# Mutating an antibody Fv against YhbY

The target is the ribosome assembly RNA-binding protein YhbY from an Acidobacteriota bacterium.

Target sequence: MAVLTTKQRQFLKGLAHPLAPIVRVGKGGATASVIAETKKSLAAHELIKVRIDADDSSVRREIAEKLASEADAHLAATIGKIAILYREREEKPAIKLPSS

Starting Fv, with the heavy chain (HC) and light chain (LC) each numbered sequentially: VH: EVQLVESGAEVKKPGASVKVSCKASGYTFTKSVIHWVRQAPGQRLEWMGWILMHSGITKYSQKFQDRVTITRDTSASTAYMELSSLRSEDTAIYYCARGDTKEEDDVVIYTSAGLQYWGQGTLVTVSS VL: QSALTQPASVSGSPGQSITISCTGTSSDIRRNNYVSWFQQHPGKAPKLMLYDVSKRGSGVSSRFSGSKSGNTASLTISGLQAEDEADYYCSSAARPYRLVFGGGTKLTVL

Predicted structure:
């Protein structure tokens, strides 16, 4: 499994701080349409916030993990109802992660 | 001591399914990920997929995604790999291997891509 | 789907040093520090020799070292011994949640 270092995750959390969530996961969970929307958003932005409406935090983490796995993305953090997802583009990457 | 013990060798006919088990001991099982890797005779190692033991979330190789199912039973400290619609080219040794995890910022992450611990391998023979 | 490229075989004499290469894409090797090397003797499970490009696995001799340059990772074995005769595989934790293996290199000690 690809691993972000603690420094890299904190860097991404800082970059994500001013972002608004652009993907929302409703009561249906990580559906095929949500997964497709997430992939499209990652291709456009590399770093996104996803809002997950489930009330239970362990359920939100599982949804976030499933979404990240299906979208081939890193799950950098979960904070309340927000999951921070990152996927570097093969072509024209915009975000440069710290090396350590 | 960390150990991974796999189920015994199996002989199957084309079209059948096989389910290989991988029992872990010597550590907290839910803090791990189990990979499945196969090796046909004289061939390279081939990654099939992994499972996060705490959540049951899986990732499959594109080659196997239509035929492989990886599951776990946390109370038994055991992971399973089931391969369906077997063909003669599925004859191989099937290994489980362990990667470690940690929990940070409300996510479970790997600390290393290294696979330090391997099962002994399960030979599955698909005879025509 | 993608694979890492290794030479099919290498050979050396006792006491020599040899190097096994592992070439992939930029995302497999150049931009990725999660490269591992495994030794496999006949009939045995693979043994982790190196991880994170250059870190030795538990109990692994300092004769084994690793490096990378560009899209190529390298395993170097110094002071070659008879027991080093085995198959060697590189792997990369391809982003974000996949593994890929090289085709393997048979090391013969002459």
């Amino acid at each position: 499994m690809a691993v972000l270092t603690t420094k890299q995750r904190q860097f991404l959390k800082g970059l994500a701080h001013p972002l608004a969530p652009i993907v929302r996961v409703g009561k249906g969970g990580a559906t095929a349409s949500v997964i497709a929307e997430t992939k499209k958003s990652l291709a456009a932005h590399e770093l996104i916030k996803v809002r997950i409406d489930a009330d239970d935090s362990s359920v939100r983490r599982e949804i976030a993990e499933k979404l990240a796995s299906e979208a081939d993305a890193h799950l950098a953090a979960t904070i309340g109802k927000i999951a921070i997802l990152y996927r570097e583009r093969e072509e024209k990457p915009a975000i440069k992660l710290p090396s350590s | 001591e960390v150990q991974l013990v796999e189920s015994g060798a199996e002989v199957k006919k084309p079209g059948a399914s096989v389910k290989v088990s991988c029992k872990a001991s010597g550590y907290t099982f839910t803090k791990s990920v189990i990979h499945w890797v196969r090796q046909a005779p004289g061939q390279r190692l081939e990654w099939m997929g992994w499972i996060l033991m705490h959540s049951g979330i899986t990732k499959y190789s594109q080659k196997f995604q239509d035929r492989v199912t990886i599951t776990r039973d946390t109370s038994a400290s055991t992971a399973y790999m089931e391969l369906s619609s077997l063909r003669s080219e599925d004859t191989a040794i099937y290994y489980c291997a362990r990667g470690d995890t940690k929990e940070e910022d409300d996510v479970v992450i790997y600390t290393s891509a290294g696979l330090q611990y391997w099962g002994q391998g399960t030979l599955v023979t698909v005879s025509s | 789907q993608s694979a890492l490229t290794q030479p099919a075989s290498v050979s050396g004499s006792p006491g020599q040093s040899i190097t096994i290469s592992c070439t992939g894409t930029s995302s497999d090797i150049r931009r990725n520090n999660y490269v591992s090397w495994f030794q496999q003797h006949p009939g045995k499970a693979p043994k982790l020799m190196l991880y994170d490009v250059s870190k030795r696995g538990s109990g692994v001799s300092s004769r084994f070292s690793g490096s990378k340059s560009g899209n190529t990772a390298s395993l170097t074995i110094s002071g070659l011994q008879a027991e080093d005769e085995a198959d060697y595989y590189c792997s990369s934790a391809a982003r974000p949640y996949r593994l890929v293996f090289g085709g393997g290199t048979k090391l013969t000690v002459l």

All structures and binding changes described here are computational predictions, not experimental observations.

## HC V107I + I109Y

The variant modeled here is HC V107I + I109Y, and it appears to impair binding severely. In the starting design, HC V107 rests against target L75 and A77, and HC I109 against target R9. The variant cannot be placed reliably on the target. Both side chains grow, so crowding is plausible, though either could be responsible. The starting design remains the current lead.

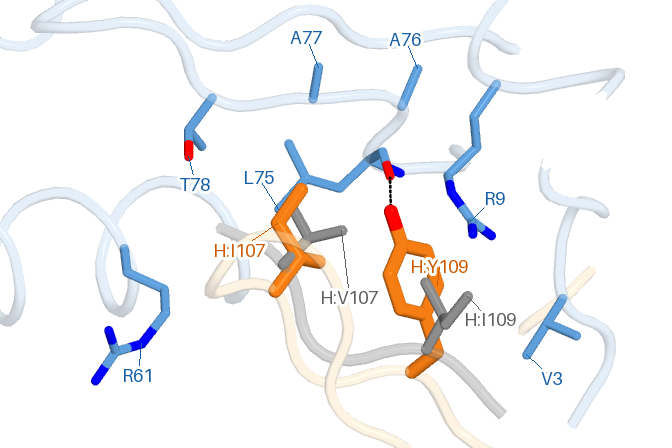
HC V107I + I109Y near target R9, L75 and A77, with old side chains in gray, new ones in orange and target residues in blue. In every panel, a dashed line is a polar contact in that particular model; the text counts only contacts that most of the models share.

## HC H35Y + I109M

As for HC H35Y + I109M, the Fv is predicted to end up binding far worse. HC H35 has no steady target contact, so tyrosine might act by disturbing the antibody itself. Methionine replaces the branched HC I109 beside target R9 with a more flexible chain. No dependable complex emerges, and the two effects cannot be separated.

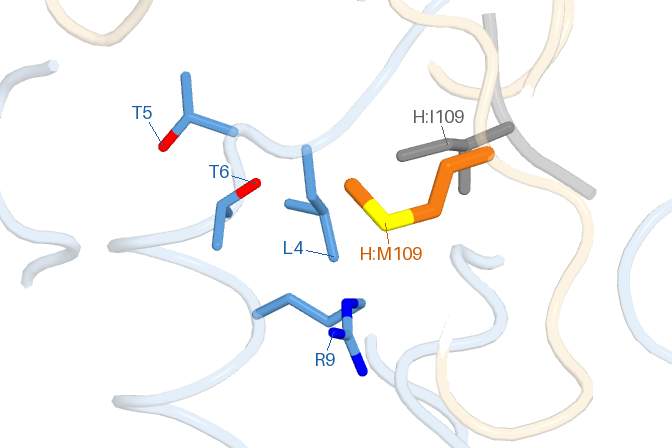
HC I109M beside target L4, T5, T6 and R9.

## HC T111Y + LC Y97H

The Fv bearing HC T111Y + LC Y97H is expected to stick less well than the current lead. HC T111 makes no lasting contact, whereas LC Y97 lies against target M1, A73 and H74 and hydrogen-bonds to the backbone of target L75. A smaller histidine may not span that site, but the variant's geometry is uncertain and the other mutation may contribute.

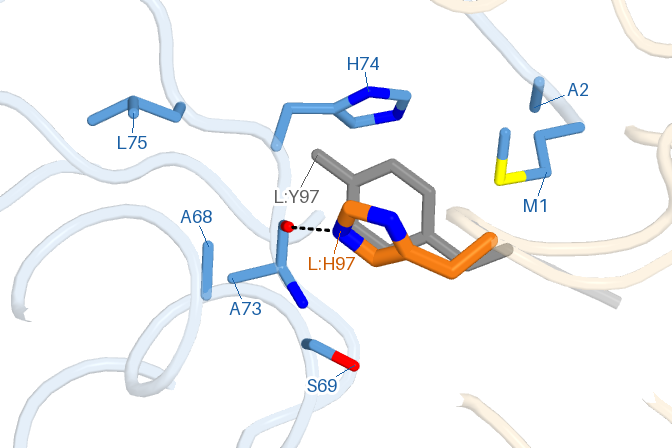
LC Y97H among target M1, A73, H74 and L75.

## LC A93Y

With LC A93Y modeled, binding appears greatly weakened. The original alanine has no persistent target contact, and the variant finds no well-defined binding mode. Lost contacts therefore offer no explanation, although there may simply be too little room for an aromatic ring.

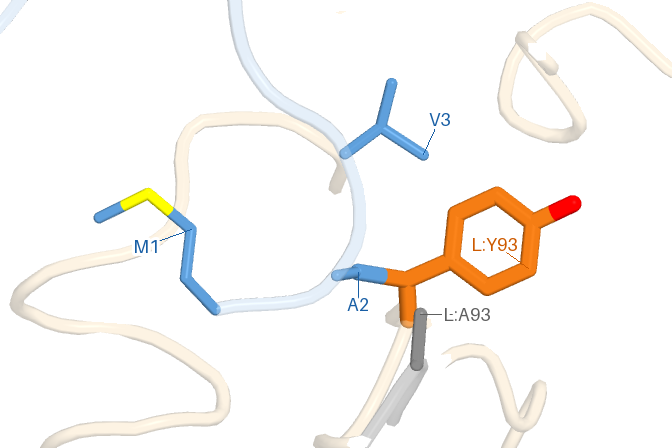
LC A93Y near target M1, A2 and V3.

## HC L52Q

In the case of HC L52Q, predicted binding ends up much poorer. The leucine, together with HC W50, touches target M1. Glutamine puts a polar amide into this hydrophobic cluster, probably a poor match for methionine, though the new complex is too uncertain to confirm it.

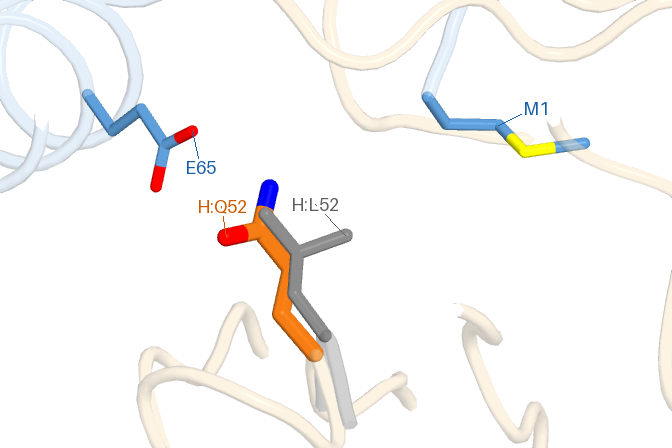
HC L52Q with target M1 and E65.

## HC D105E

The variant carrying HC D105E is computed to hold the target less well than the current lead. The aspartate forms salt bridges with target R9 and K13, hydrogen-bonds to target Q10, touches target A77 and pairs its backbone with that of target T78. Glutamate keeps the charge yet yields no reliable arrangement, suggesting that the carboxylate's reach matters too.

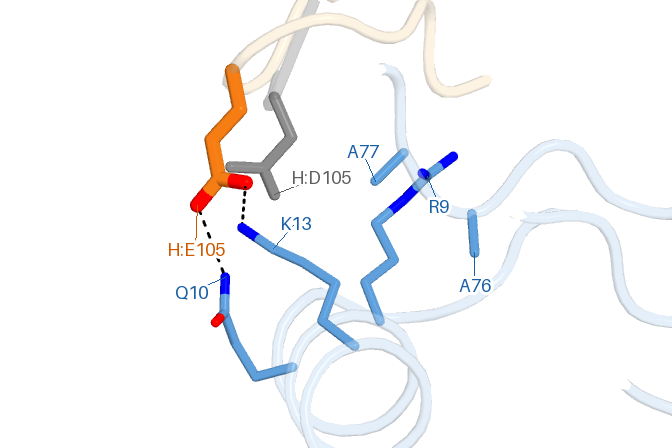
HC D105E facing target R9, Q10 and K13.

## HC D105S

Modeling HC D105S points to a severe loss of binding, again without a trustworthy structure. Serine can hydrogen-bond but cannot replace the salt bridges to target R9 and K13. Since glutamate costs less, this basic patch seems to call first for negative charge and then for a particular length.

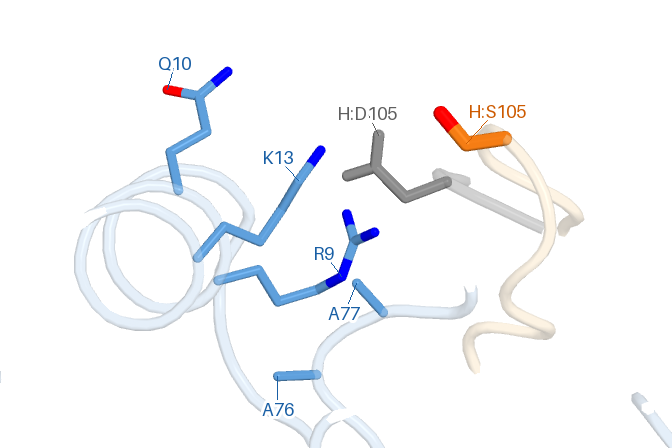
HC D105S facing target R9, Q10 and K13.

## LC R95Y

As for LC R95Y, the Fv comes out binding far worse in the prediction. The arginine lies along target E88 and forms a salt bridge with it. Tyrosine removes the charge and adds a rigid ring. Either change could matter, and the variant's placement is too doubtful to decide between them.

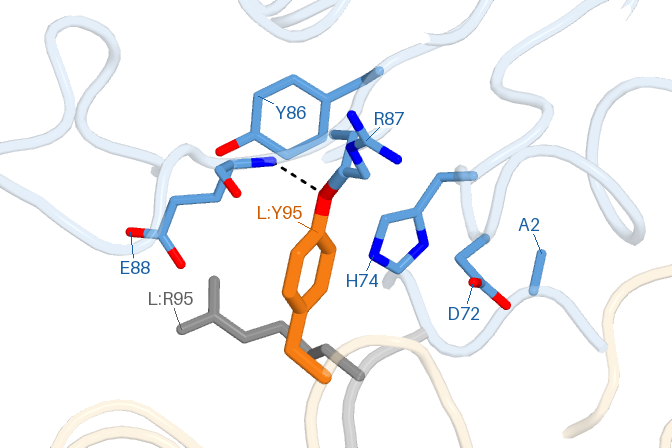
LC R95Y near target H74, R87 and E88.

## HC V108T

The Fv bearing HC V108T is predicted to stick better than the current lead. Valine only grazes target E65. Threonine, of similar size, hydrogen-bonds to target R61 and makes a backbone-to-backbone hydrogen bond with target A2. The likely advantage is a hydroxyl that suits polar surroundings without added bulk.

Elsewhere, HC V107 gains contact with target T78, and LC Y97 with target A68 and S69. LC P96 leaves target D72, and LC R95 gives up its packing and salt bridge with target E88, so that bridge seems dispensable here. This variant becomes the current lead.

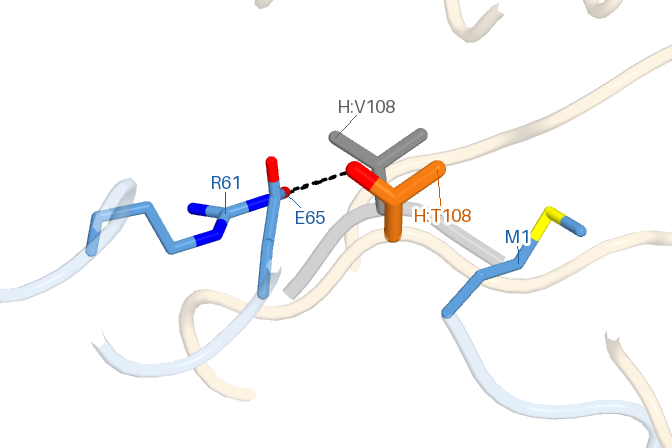
HC V108T with target M1, R61 and E65.

## HC T108I + Y110I

The pair modeled here, HC T108I + Y110I, appears to impair binding. HC I108 makes backbone hydrogen bonds with target M1 and A2 but lacks threonine's bond to target R61. HC I110 still touches target M1, while losing tyrosine's contact with target V3 and its backbone bond to target A2. Gains elsewhere, including a salt bridge from HC D106 to target R61, apparently do not compensate.

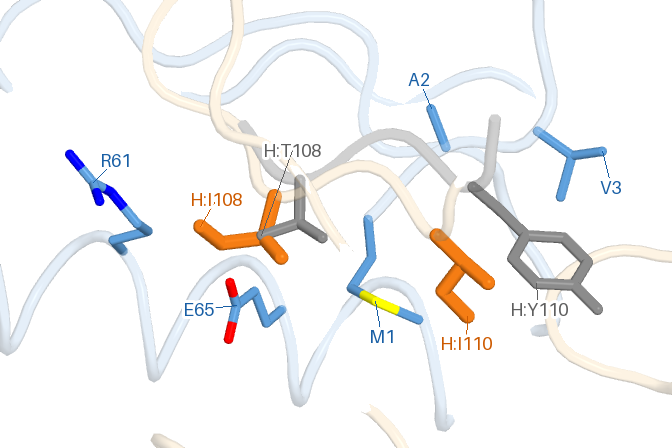
HC T108I + Y110I near target M1, A2, V3 and R61.

## HC I57V + LC N32H

With HC I57V + LC N32H, the Fv is expected to end up binding better. HC V57 lies against target E65 and K66, as isoleucine does. LC N32 has no steady partner, whereas histidine reaches a hydrogen bond with target E88. In addition, HC V33 meets target M1, and LC R95 settles against target E90 in a salt bridge.

Better engagement of these target glutamates is an attractive explanation, but neither mutation is tested alone. Both join HC V108T in the current lead.

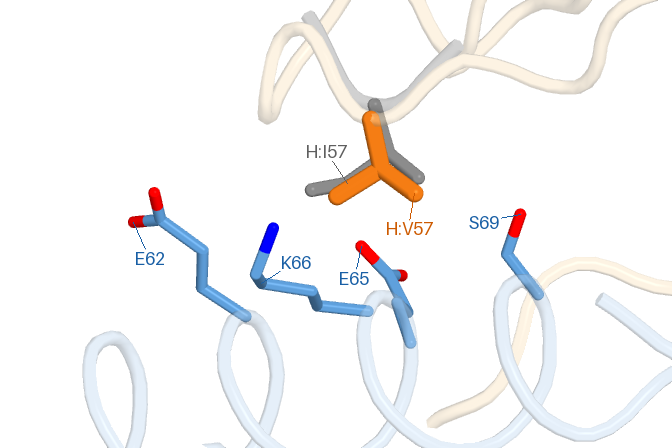
HC I57V beside target E62, E65, K66 and S69.

## HC E103D + LC R31K

The variant carrying HC E103D + LC R31K is computed to stick far less well than the current lead. Both salt bridges survive, from HC position 103 to target R61 and from LC position 31 to target E88. However, HC Y110 loses its backbone bond to target A2, and LC R95 its packing against target E90. Preserving charge does not guarantee that the surrounding interface stays put.

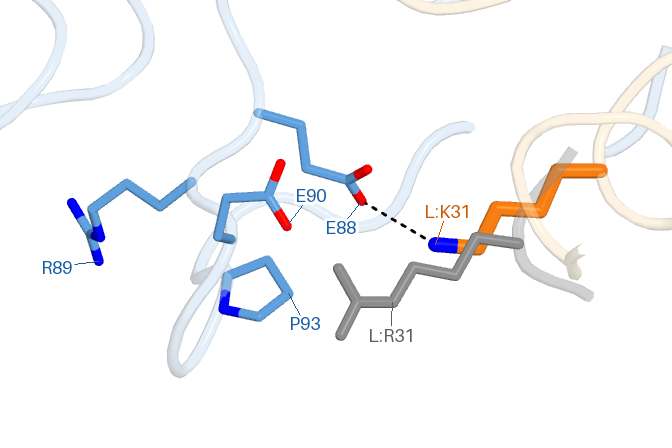
LC R31K near target E88, R89 and E90.

## HC E103G

When HC E103G is modeled, binding appears to fall sharply, and no convincing complex forms. Glycine cannot make glutamate's salt bridge to target R61. It may also loosen CDR-H3, the long HC loop that supplies much of the interface.

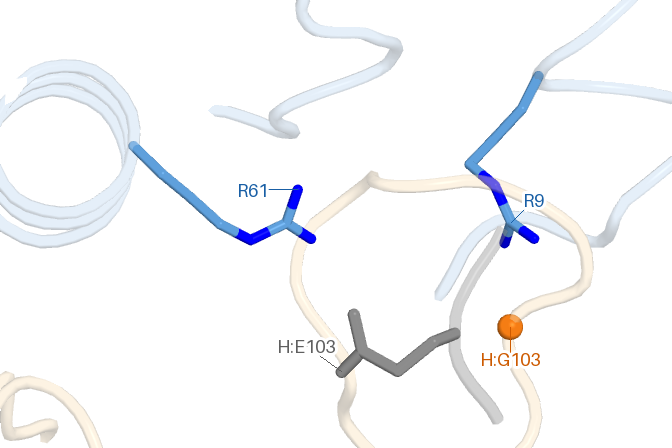
HC E103G with target R9 and R61.

## HC E103D + D106G

As for HC E103D + D106G, predicted binding ends up worse. HC D103 retains the salt bridge to target R61 and lies against it. HC G106 keeps the hydrogen bonds to target R61 and T78, which need only its backbone. LC A93 gains contact with target A2, but HC V33 and L52 lose target M1, and HC T108 loses its backbone bond to target A2. The cost may thus lie at the target's N-terminus.

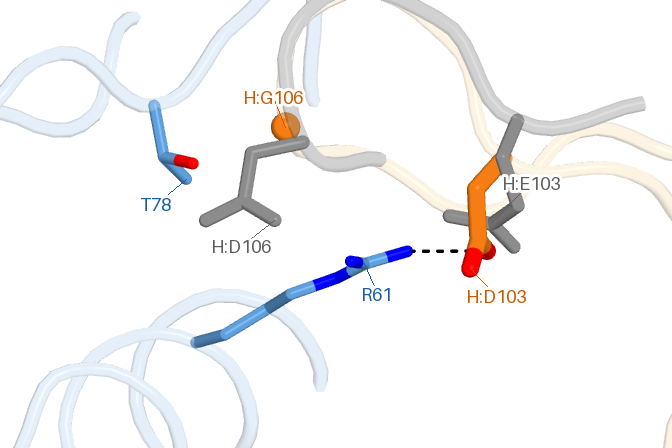
HC E103D + D106G beside target R61 and T78.

## HC E103D

The Fv bearing HC E103D alone is predicted to hold the target far more weakly than the current lead. The bridge to target R61 persists, yet HC T108 and Y110 lose their backbone bonds to target A2, and HC Y110 parts from target V3. Plausibly the loop shifts so that the shorter acid can reach its partner.

This mutation is enough to produce a large loss without LC R31K. The milder loss alongside HC D106G hints that glycine relieves some strain.

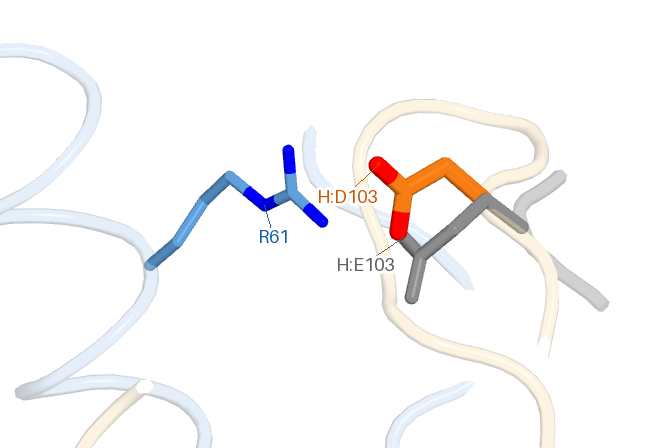
HC E103D opposite target R61.

## HC L52Y

The mutation modeled here is HC L52Y, and it appears to damage binding badly. Tyrosine loses leucine's contact with target M1 and finds no stable substitute. The hydrogen bonds from HC H54 and S55 to target E65 disappear, as does the backbone bond between HC D105 and target T78. Together with the glutamine result, this suggests a site suited to a moderately sized aliphatic residue.

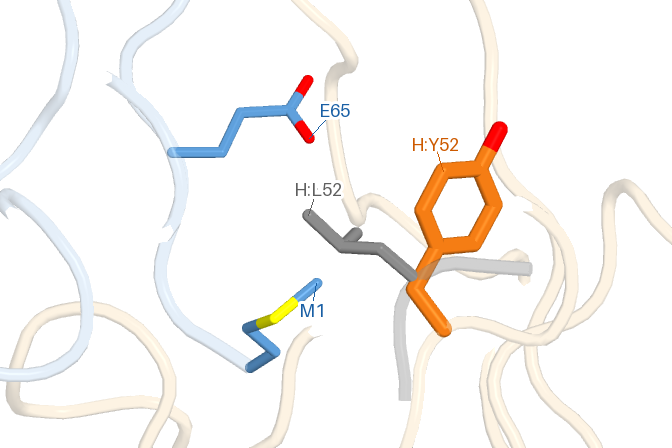
HC L52Y with target M1 and E65.

## HC E104D + LC P96N

With HC E104D + LC P96N, computed binding comes out far worse. HC D104 keeps the packing and salt bridge with target R9 but drops the hydrogen bond to target T6. LC P96 rests on target V3 and H74, whereas asparagine merely brushes target D72. HC V33 and L52 also lose target M1, and HC D105 its backbone bond to target T78. Shorter reach, loss of the proline ring or both could be responsible.

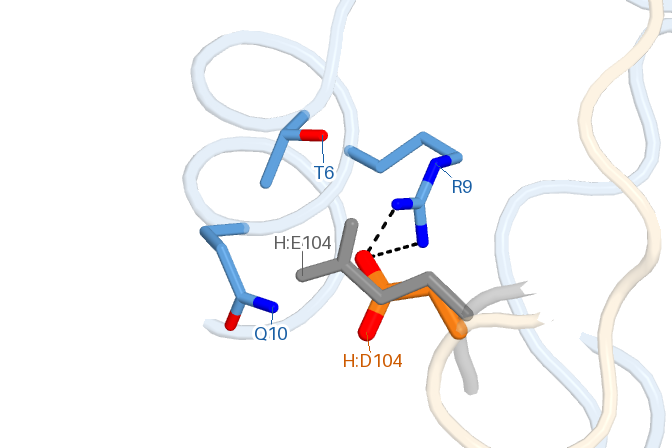
HC E104D near target T6, R9 and Q10.

## HC S55R + Y110F

The variant bearing HC S55R + Y110F is expected to stick less well than the current lead. Arginine turns serine's hydrogen bond with target E65 into a salt bridge and lies along target R61, E62 and E65, but brings its positive charge close to that of R61. HC F110 touches target M1 in place of tyrosine's contacts with target A2 and V3.

HC H54 loses its bond to target E65, and HC V33 and L52 lose target M1, although new contacts appear, including HC H35 with that methionine. Repulsion and rearrangement may both contribute.

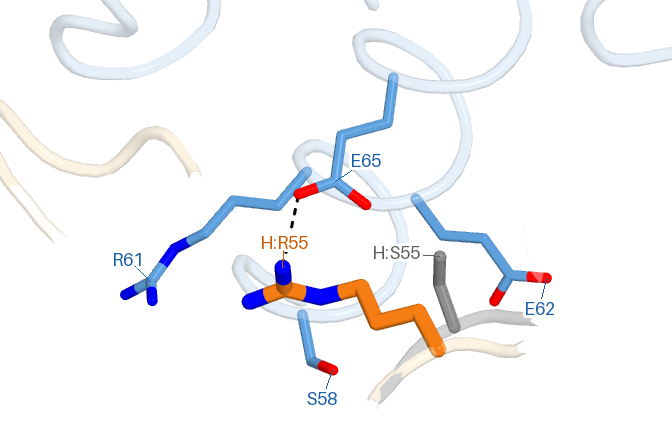
HC S55R beside target R61, E62 and E65.

## HC I57V + HC V108T + LC N32H

The best design overall carries these three mutations. It is predicted to bind far better than the starting Fv, with moderate confidence in the modeled interface.

Final sequence: VH: EVQLVESGAEVKKPGASVKVSCKASGYTFTKSVIHWVRQAPGQRLEWMGWILMHSGVTKYSQKFQDRVTITRDTSASTAYMELSSLRSEDTAIYYCARGDTKEEDDVTIYTSAGLQYWGQGTLVTVSS VL: QSALTQPASVSGSPGQSITISCTGTSSDIRRHNYVSWFQQHPGKAPKLMLYDVSKRGSGVSSRFSGSKSGNTASLTISGLQAEDEADYYCSSAARPYRLVFGGGTKLTVL

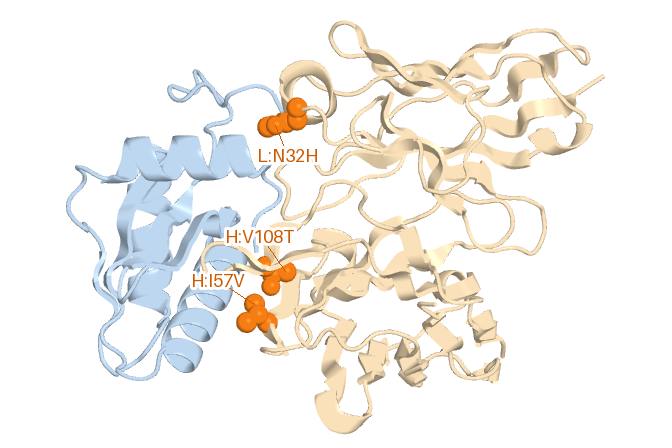
The whole final complex, with the target in pale blue, the Fv in pale orange and the side chains of HC I57V + HC V108T + LC N32H as orange spheres.

The predictions favor an acidic CDR-H3 with closely matched side-chain lengths: glutamate at HC 103 for target R61, aspartate at HC 105 for target R9 and K13 and, less certainly, glutamate at HC 104 for target T6 and R9. At HC 108, a small hydroxyl-bearing residue suits target R61 while its backbone pairs with target A2.

They also favor retaining the nonpolar contacts: HC V33, W50 and especially L52 around target M1, HC V107 along target L75 to A77, HC I109 beside target R9, and HC Y110 and LC P96 against target V3. The target's acids take hydrogen-bond donors and basic residues, with HC H54 and S55 at E65, HC K59 and LC R98 at D72, LC R31 and H32 at E88, and LC R95 at E90. Many of these preferences rest on modeled contacts or paired mutations alone.

The changes to avoid, by these predictions, are removing or resizing the acids at HC 103 and 105, putting a polar amide at HC 52, and introducing tyrosine at HC 52, LC 93 or LC 95.